# Shaping a nanobody against a bacterial cupin

The target is a bacterial cupin type-2 domain-containing protein.

Target sequence: MTNSLIRNLFQLIPSSLPHEVFETLAETSTIKIERIISKGHHSPENFWYDQEQTEWVLLLKGQAHLEFEQGIIELNPGDYLTIAAHQKHRVAWTTPEQETLWLVVFYDEGYQLKAGQI

Starting nanobody, numbered sequentially along its chain: QVQLQESGGGLVQPGGSLRLSCAASGFQSSKYQMSWVRQAPGEGREWVSSINSPGDRTWYADSVKGRFTIARDNVKNTLYLLMDSLKSDDTAVYYCAKLEPGLSIDGLDYWGQGTQVTVSS

Predicted structure:
């Protein structure tokens, strides 16, 4: 297995993380795929995201807490969720004990039609 | 290319007022949550305030609540920070920032050059 087109999300992680690291993996006018690397970073108090695009989030490594208006959820490796456009959320905590790796897809949902409509 | 240009800073007495402006170009700022962030000498970045894309929700750090007002004019592609009752602790370089969609705690990857606010004690 030697293909220069293959990249690995678990590789090339900086040894020092004074702030989160963001890497665009793929992008069009309507979709963005991003790796995020955190280590103990979290949102400031009273800070909330309220964003235009839908956000699909997978935690690959580490541990995090996401806060929504309804409460806090814990994410462990392999957990994923979809955050709807304009759904307020914030990162309440990421573990300081190791890197947390996120895979995130931002996309517009305005073009889907549901099956079962007449 | 994404560009943000802050202006309106200056020297002001304690209790005074300033209005900061941020002209955005290279993107439609109306699609994004926008923020003000400040940095005092020798200190890290401090989030000050955010406003959602339609402009109908705002958030403030506790240190500025009741004194600062964030606003946006999506037609002019411009962000504002109205600062009242200024204190010496408000002395900093003020930046506007575009909030990228994501879970980043920084979330503020596109910064302007900043505008200096100095409150003389």
């Amino acid at each position: 297995m030697t293909n220069s087109l293959i990249r690995n999300l678990f590789q090339l992680i900086p040894s020092s993380l004074p702030h989160e690291v963001f890497e665009t993996l793929a992008e069009t006018s309507t979709i963005k795929i991003e790796r995020i690397i955190s280590k103990g970073h979290h949102s400031p108090e009273n800070f909330w995201y309220d964003q235009e695009q839908t956000e699909w989030v997978l935690l690959l490594k580490g541990q995090a807490h996401l806060e929504f208006e309804q409460g806090i959820i814990e994410l462990n490796p392999g957990d994923y969720l979809t955050i709807a456009a304009h759904q307020k959320h914030r990162v309440a905590w990421t573990t300081p004990e190791q890197e947390t790796l996120w895979l995130v897809v931002f996309y517009d949902e305005g073009y889907q039609l549901k099956a079962g409509q007449i | 290319q994404v560009q943000l240009q802050e202006s309106g800073g200056g020297l002001v007495q304690p209790g005074g007022s300033l209005r900061l402006s941020c002209a955005a170009s290279g993107f439609q700022s109306s699609k994004y949550q926008m923020s003000w962030v400040r940095q005092a000498p020798g200190e890290g970045r401090e989030w000050v305030s955010s406003i959602n894309s339609p402009g109908d929700r705002t958030w403030y750090a506790d240190s500025v609540k009741g004194r600062f007002t964030i606003a946006r004019d999506n037609v002019k592609n411009t962000l504002y920070l109205l600062m009242d009752s200024l204190k010496s602790d408000d002395t900093a370089v003020y930046y506007c920032a575009k909030l990228e969609p994501g879970l980043s705690i920084d979330g503020l990857d596109y910064w302007g050059q900043g505008t200096q606010v100095t409150v003389s004690s």

All structures and outcomes here come from computational prediction, not measurement.

## Variant 1: L99Q and L103F

Both replacements sit in the binder's CDR3 loop. Leu99 rests against target Phe47 and Tyr49, and Leu103 against target Val91 and Trp102.

Predicted affinity increases greatly, and this variant becomes the template for further changes. Gln99 keeps the same partners. Phe103 additionally reaches target Val57, Leu66 and His89, and its backbone hydrogen-bonds to target Ser43. The larger ring probably fills this mostly hydrophobic pocket better, although either replacement could contribute.

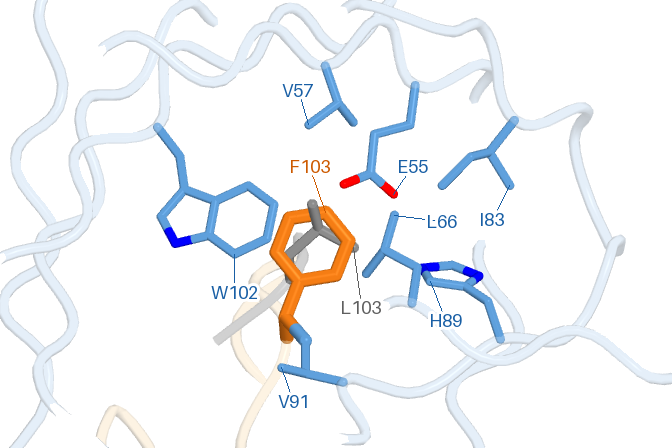
L103F near target Val57, His89, Val91 and Trp102, with the old side chain gray, the new one orange and target residues blue. The close-ups each come from a single predicted structure, whose polar contacts are dashed; the text counts only contacts that most of the models share.

## Variant 2: P54R, Q99R and F103H

Binder Pro54, in CDR2, grazes target Glu52. Gln99 lies against target Phe47 and Tyr49, and Phe103 occupies the pocket.

The variant ranks lower. Arg54 only brushes target His86, Arg99 has no stable partner, and His103 contacts target Ile36 and Val91 but misses much of the pocket lining. Lost CDR3 packing is a likely cause.

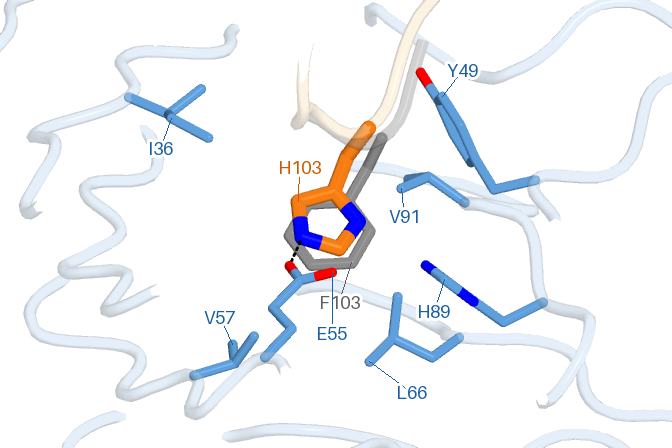
F103H among target Ile36, Val57, Leu66 and Val91.

## Variant 3: R57Q and W59H

In CDR2, Arg57 forms a salt bridge with target Asp50 and a hydrogen bond to the target's His86 backbone. Trp59 leans on target Trp48.

Predicted affinity decreases sharply. Gln57 loses both bonds, while His59 still meets Trp48 and hydrogen-bonds to target Lys88. The missing charge, the smaller ring or both may be responsible.

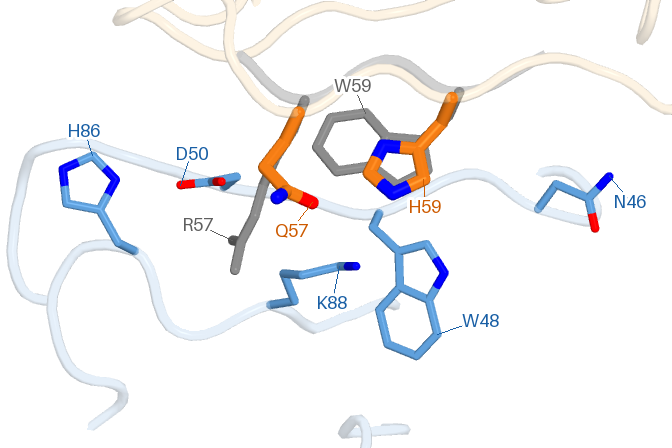
R57Q and W59H beside target Trp48, Asp50, His86 and Lys88.

## Variant 4: P54R

Binder Pro54, with its faint contact to target Glu52, now changes alone.

The ranking is essentially unchanged, and the template stays. Arg54 settles against target His86 without apparent benefit. This tolerance suggests that the CDR3 replacements caused the drop in variant 2.

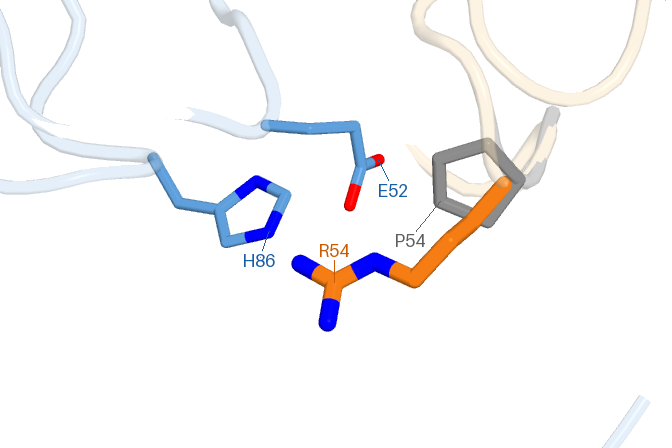
P54R near target Glu52 and His86.

## Variant 5: W59L

Leucine replaces the binder tryptophan that lies against target Trp48.

This variant ranks far lower. Leu59 touches target Phe47 and Trp48, but binder Arg57 loses its bond to target His86 and sits near the target's like-charged Lys88. The broad indole may therefore both supply packing and help position its neighbor.

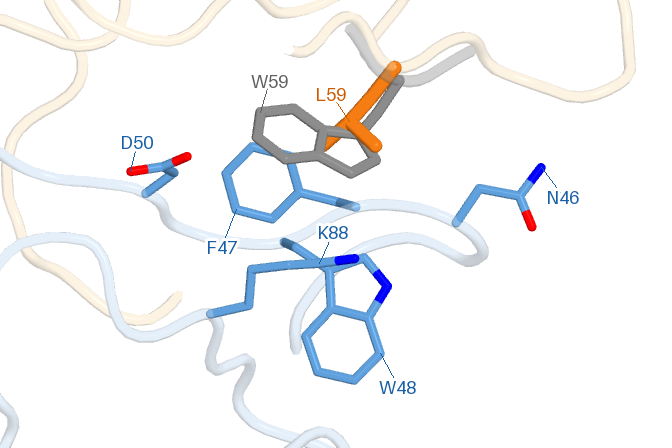
W59L beside target Phe47, Trp48 and Lys88.

## Variant 6: S53H and F103M

Ser53 in CDR2 hydrogen-bonds to target Glu52, while binder Phe103 fills the pocket around target Val91 and Trp102.

Predicted affinity decreases, and the binder shifts position. His53 now meets target Lys32 and Glu34, and Met103 is outside the pocket, skimming target Pro14. Either replacement might have dislodged an anchor.

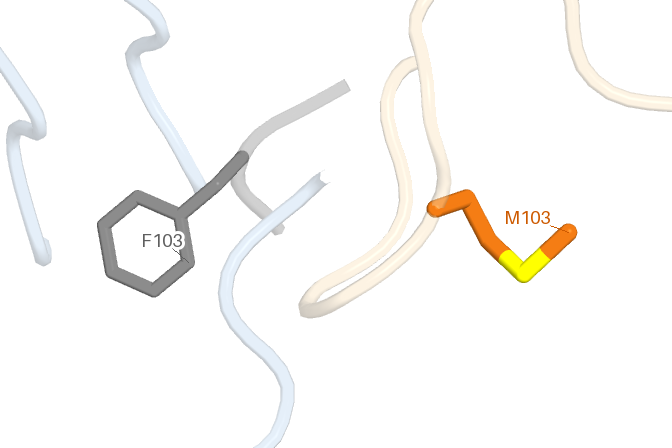
Close-up of the binder's F103M replacement.

## Variant 7: G55Q and F103I

Gly55 in CDR2 has no lasting target contact, whereas binder Phe103 reaches as far as target Val57 and Leu66.

The pair ranks much lower, and the binder cannot be placed reliably. Short, branched isoleucine may fit the pocket poorly, or CDR2 may need glycine's flexibility, but there are no dependable contacts to judge from.

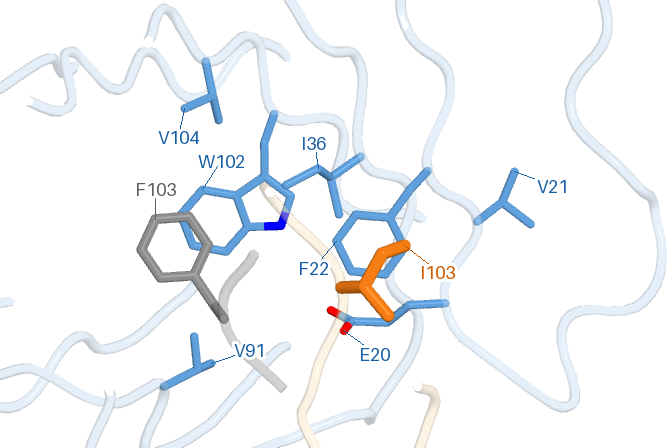
F103I with target Phe22, Ile36, Val91 and Trp102.

## Variant 8: W59V and I105Q

Binder Trp59 contacts target Trp48, and Ile105 in CDR3 rests on target Pro44 and Phe47.

Predicted affinity decreases steeply, leaving the binding arrangement uncertain. Both replacements remove hydrophobic surface. Valine's share is unknown, though the result fits the earlier losses with smaller residues at position 59.

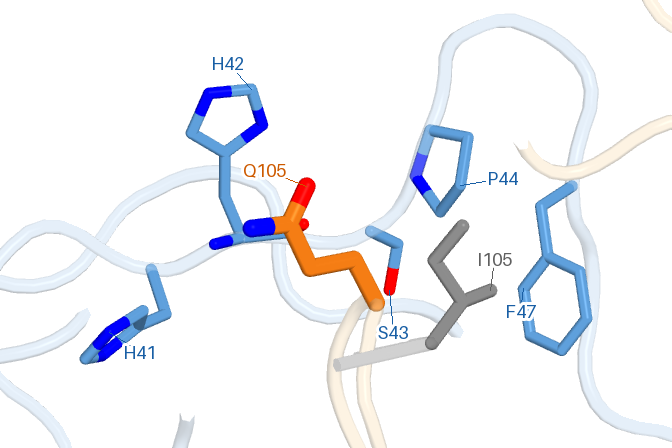
I105Q near target Pro44 and Phe47.

## Variant 9: P101S

Pro101 in CDR3 sits against target Tyr49 and Phe106.

The variant ranks higher and becomes the template. Ser101 contacts target Phe22, and binder Trp59 regains contact with target Asp50. These changes do not clearly explain the gain; removing proline's backbone constraint may let the loop settle more comfortably.

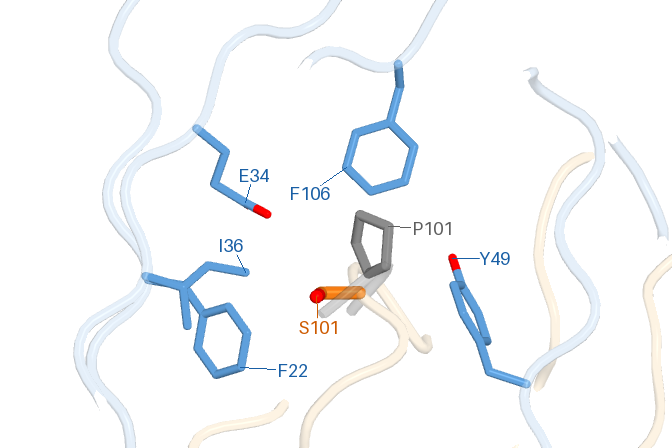
P101S among target Phe22, Tyr49 and Phe106.

## Variant 10: S35T, S53R and R57S

Ser35 in CDR1 lightly touches target Phe47. In CDR2, Ser53 bonds to target Glu52, and Arg57 to target Asp50 and His86.

Together, the replacements decrease predicted affinity. Thr35 remains peripheral and Arg53 forms a salt bridge with Glu52, but Ser57 disengages. As in variant 3, losing Arg57 is a plausible cost.

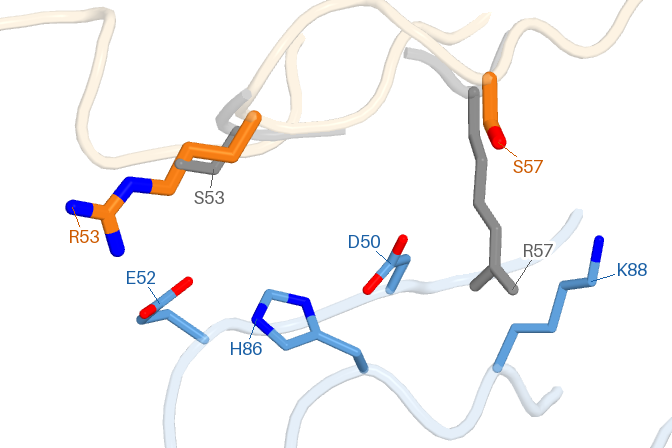
S53R and R57S near target Asp50, Glu52 and His86.

## Variant 11: Q33R and S50W

Gln33 in CDR1 hydrogen-bonds to the target backbone at Trp48 and Asp50 and lies against Tyr49 between them. Ser50 in CDR2 just reaches target Phe47.

This combination ranks far lower and yields no trustworthy complex. The bulkier side chains may crowd the target loop and disrupt those backbone bonds.

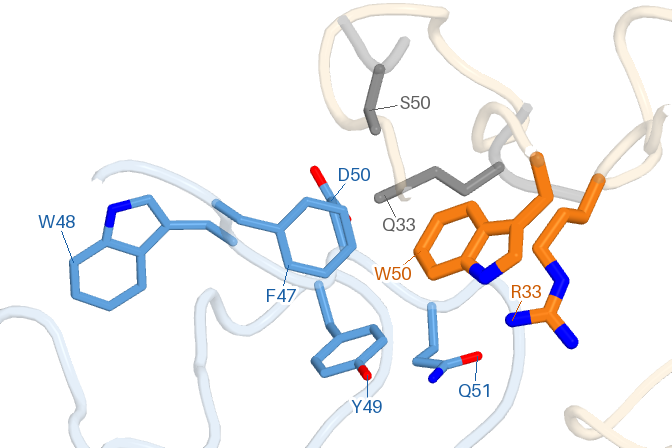
Q33R and S50W beside target Phe47, Trp48, Tyr49 and Asp50.

## Variant 12: Q33R and N52Q

Binder Gln33 grips the target loop's backbone, and Asn52 in CDR2 hydrogen-bonds to target Asp50.

A large decrease in predicted affinity follows, again without a reliable placement. Hydrogen bonds depend on distance and direction, so lengthening either side chain could spoil the fit despite preserving polarity.

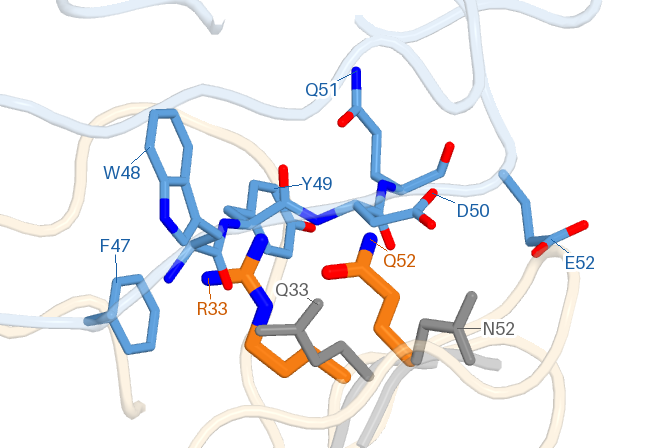
Q33R and N52Q with target Trp48, Tyr49 and Asp50.

## Variant 13: Q33Y and G102L

Tyrosine replaces the binder's backbone-gripping Gln33. Leucine replaces Gly102 in CDR3, which skims target Ser43, Phe47, Tyr49, Arg90 and Val91.

The variant ranks much lower, with its orientation unresolved. There may be no room for leucine at the pocket entrance. Every variant lacking Gln33 fares badly, but none changes it alone.

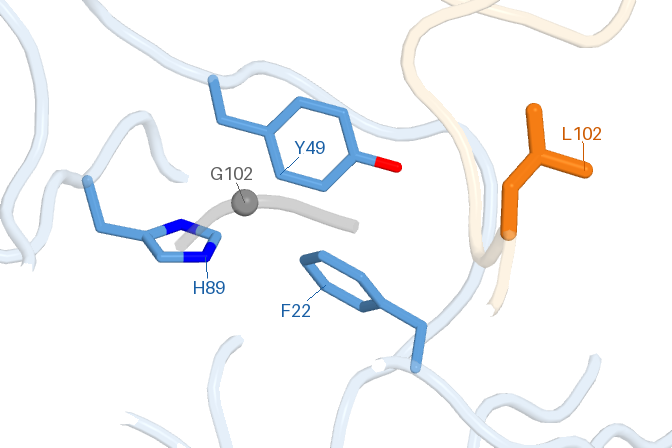
G102L with target Phe22, Tyr49 and His89.

## Variant 14: Q28D, S101H and F103R

Gln28 in CDR1 has no regular partner. Binder Ser101 touches target Phe22, and in this template Phe103 contacts target Ile36, Val91, Trp102 and Val104.

Predicted affinity increases, and all three replacements enter the template. Asp28 stays off the interface. His101 meets target Phe22 and Phe106 and hydrogen-bonds to target Glu34. Arg103 lies along target Phe22, Ile36, Val91 and Trp102 and forms a salt bridge with target Glu55.

Arginine plausibly suits the pocket because its hydrocarbon stem lines the walls while its tip reaches the acid. Its contribution cannot be separated from those of the other replacements.

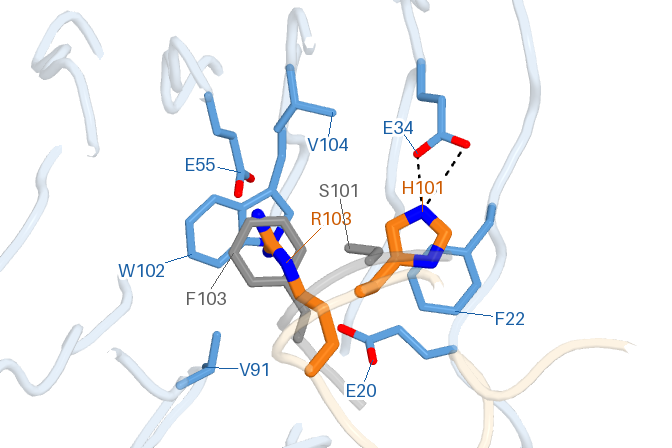
F103R and S101H among target Phe22, Glu34, Glu55 and Trp102.

## Variant 15: G107R

Gly107 in CDR3 makes only glancing contact with target Phe22.

Arginine here ranks lower. It rests on Phe22 and pairs with target Glu34, but also approaches the target's positive Lys32, which loses its salt bridge to binder Glu100. Repulsion and that lost pairing probably outweigh the new one.

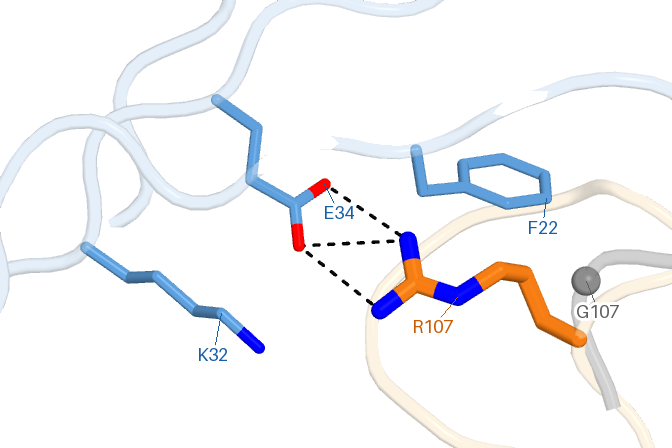
G107R near target Phe22, Lys32 and Glu34.

## Variant 16: S53Y, R103E and S104H

Binder Ser53, Arg103 and Ser104 engage target Glu52, Glu55 and Glu20, respectively.

Predicted affinity decreases. Tyr53 hydrogen-bonds to target His86, and His104 keeps a bond to Glu20 while adding pocket contacts. Glu103, however, puts a negative charge beside Glu55. Turning attraction into repulsion is a likely cause, though it is not tested alone.

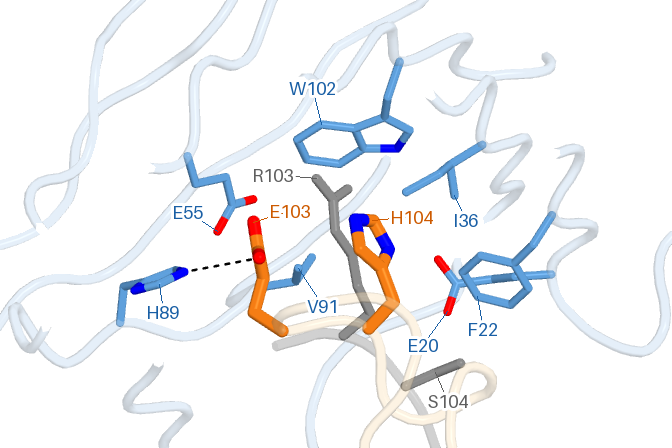
R103E and S104H among target Glu20, Glu55, His89 and Trp102.

## Variant 17: H101S, I105E and D109K

In CDR3, His101 contacts target Phe22, Glu34 and Phe106, Ile105 brushes target Pro44, and Asp109 has no consistent partner.

The variant ranks lower. Ser101 hydrogen-bonds to Glu34 but loses Phe106, Glu105 lies against nonpolar Pro44, and Lys109 stays unengaged. Reduced packing or an unpaired charge could explain the decline.

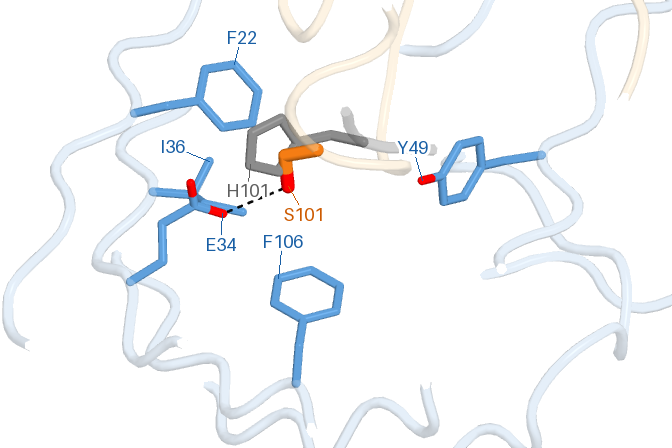
H101S near target Phe22, Glu34 and Phe106.

## What this target wants from a binder

Variant 14 ranks highest overall, far above the start, and carries Q28D, L99Q, P101H and L103R.

Final sequence: QVQLQESGGGLVQPGGSLRLSCAASGFDSSKYQMSWVRQAPGEGREWVSSINSPGDRTWYADSVKGRFTIARDNVKNTLYLLMDSLKSDDTAVYYCAKQEHGRSIDGLDYWGQGTQVTVSS

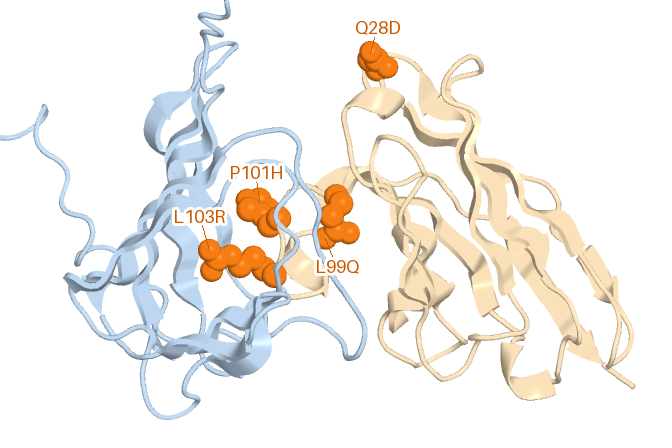
The final complex, with the target pale blue, the binder pale orange and side chains that differ from the start as orange spheres.

The predictions favor a CDR3 that fills the pocket around target Val91 and Trp102. Binder position 103 suits phenylalanine or arginine, the latter also pairing with target Glu55. At 101, serine outranks proline, and the best design uses histidine to combine aromatic contact with a bond to target Glu34. Binder Glu100 and Ser104 add polar links to target Lys32 and Glu20.

Along the target loop from Phe47 to Glu52, they favor keeping the binder's hydrogen-bonding Gln33, Asn52 and Ser53, its positive Arg57 and its large aromatic Trp59. Of these, only Trp59 is tested alone.

The predictions discourage shrinking position 59, putting an acid at 103 or placing arginine at 107, near target Lys32. Less certainly, they also disfavor extra bulk at binder positions 33, 50, 52 and 102.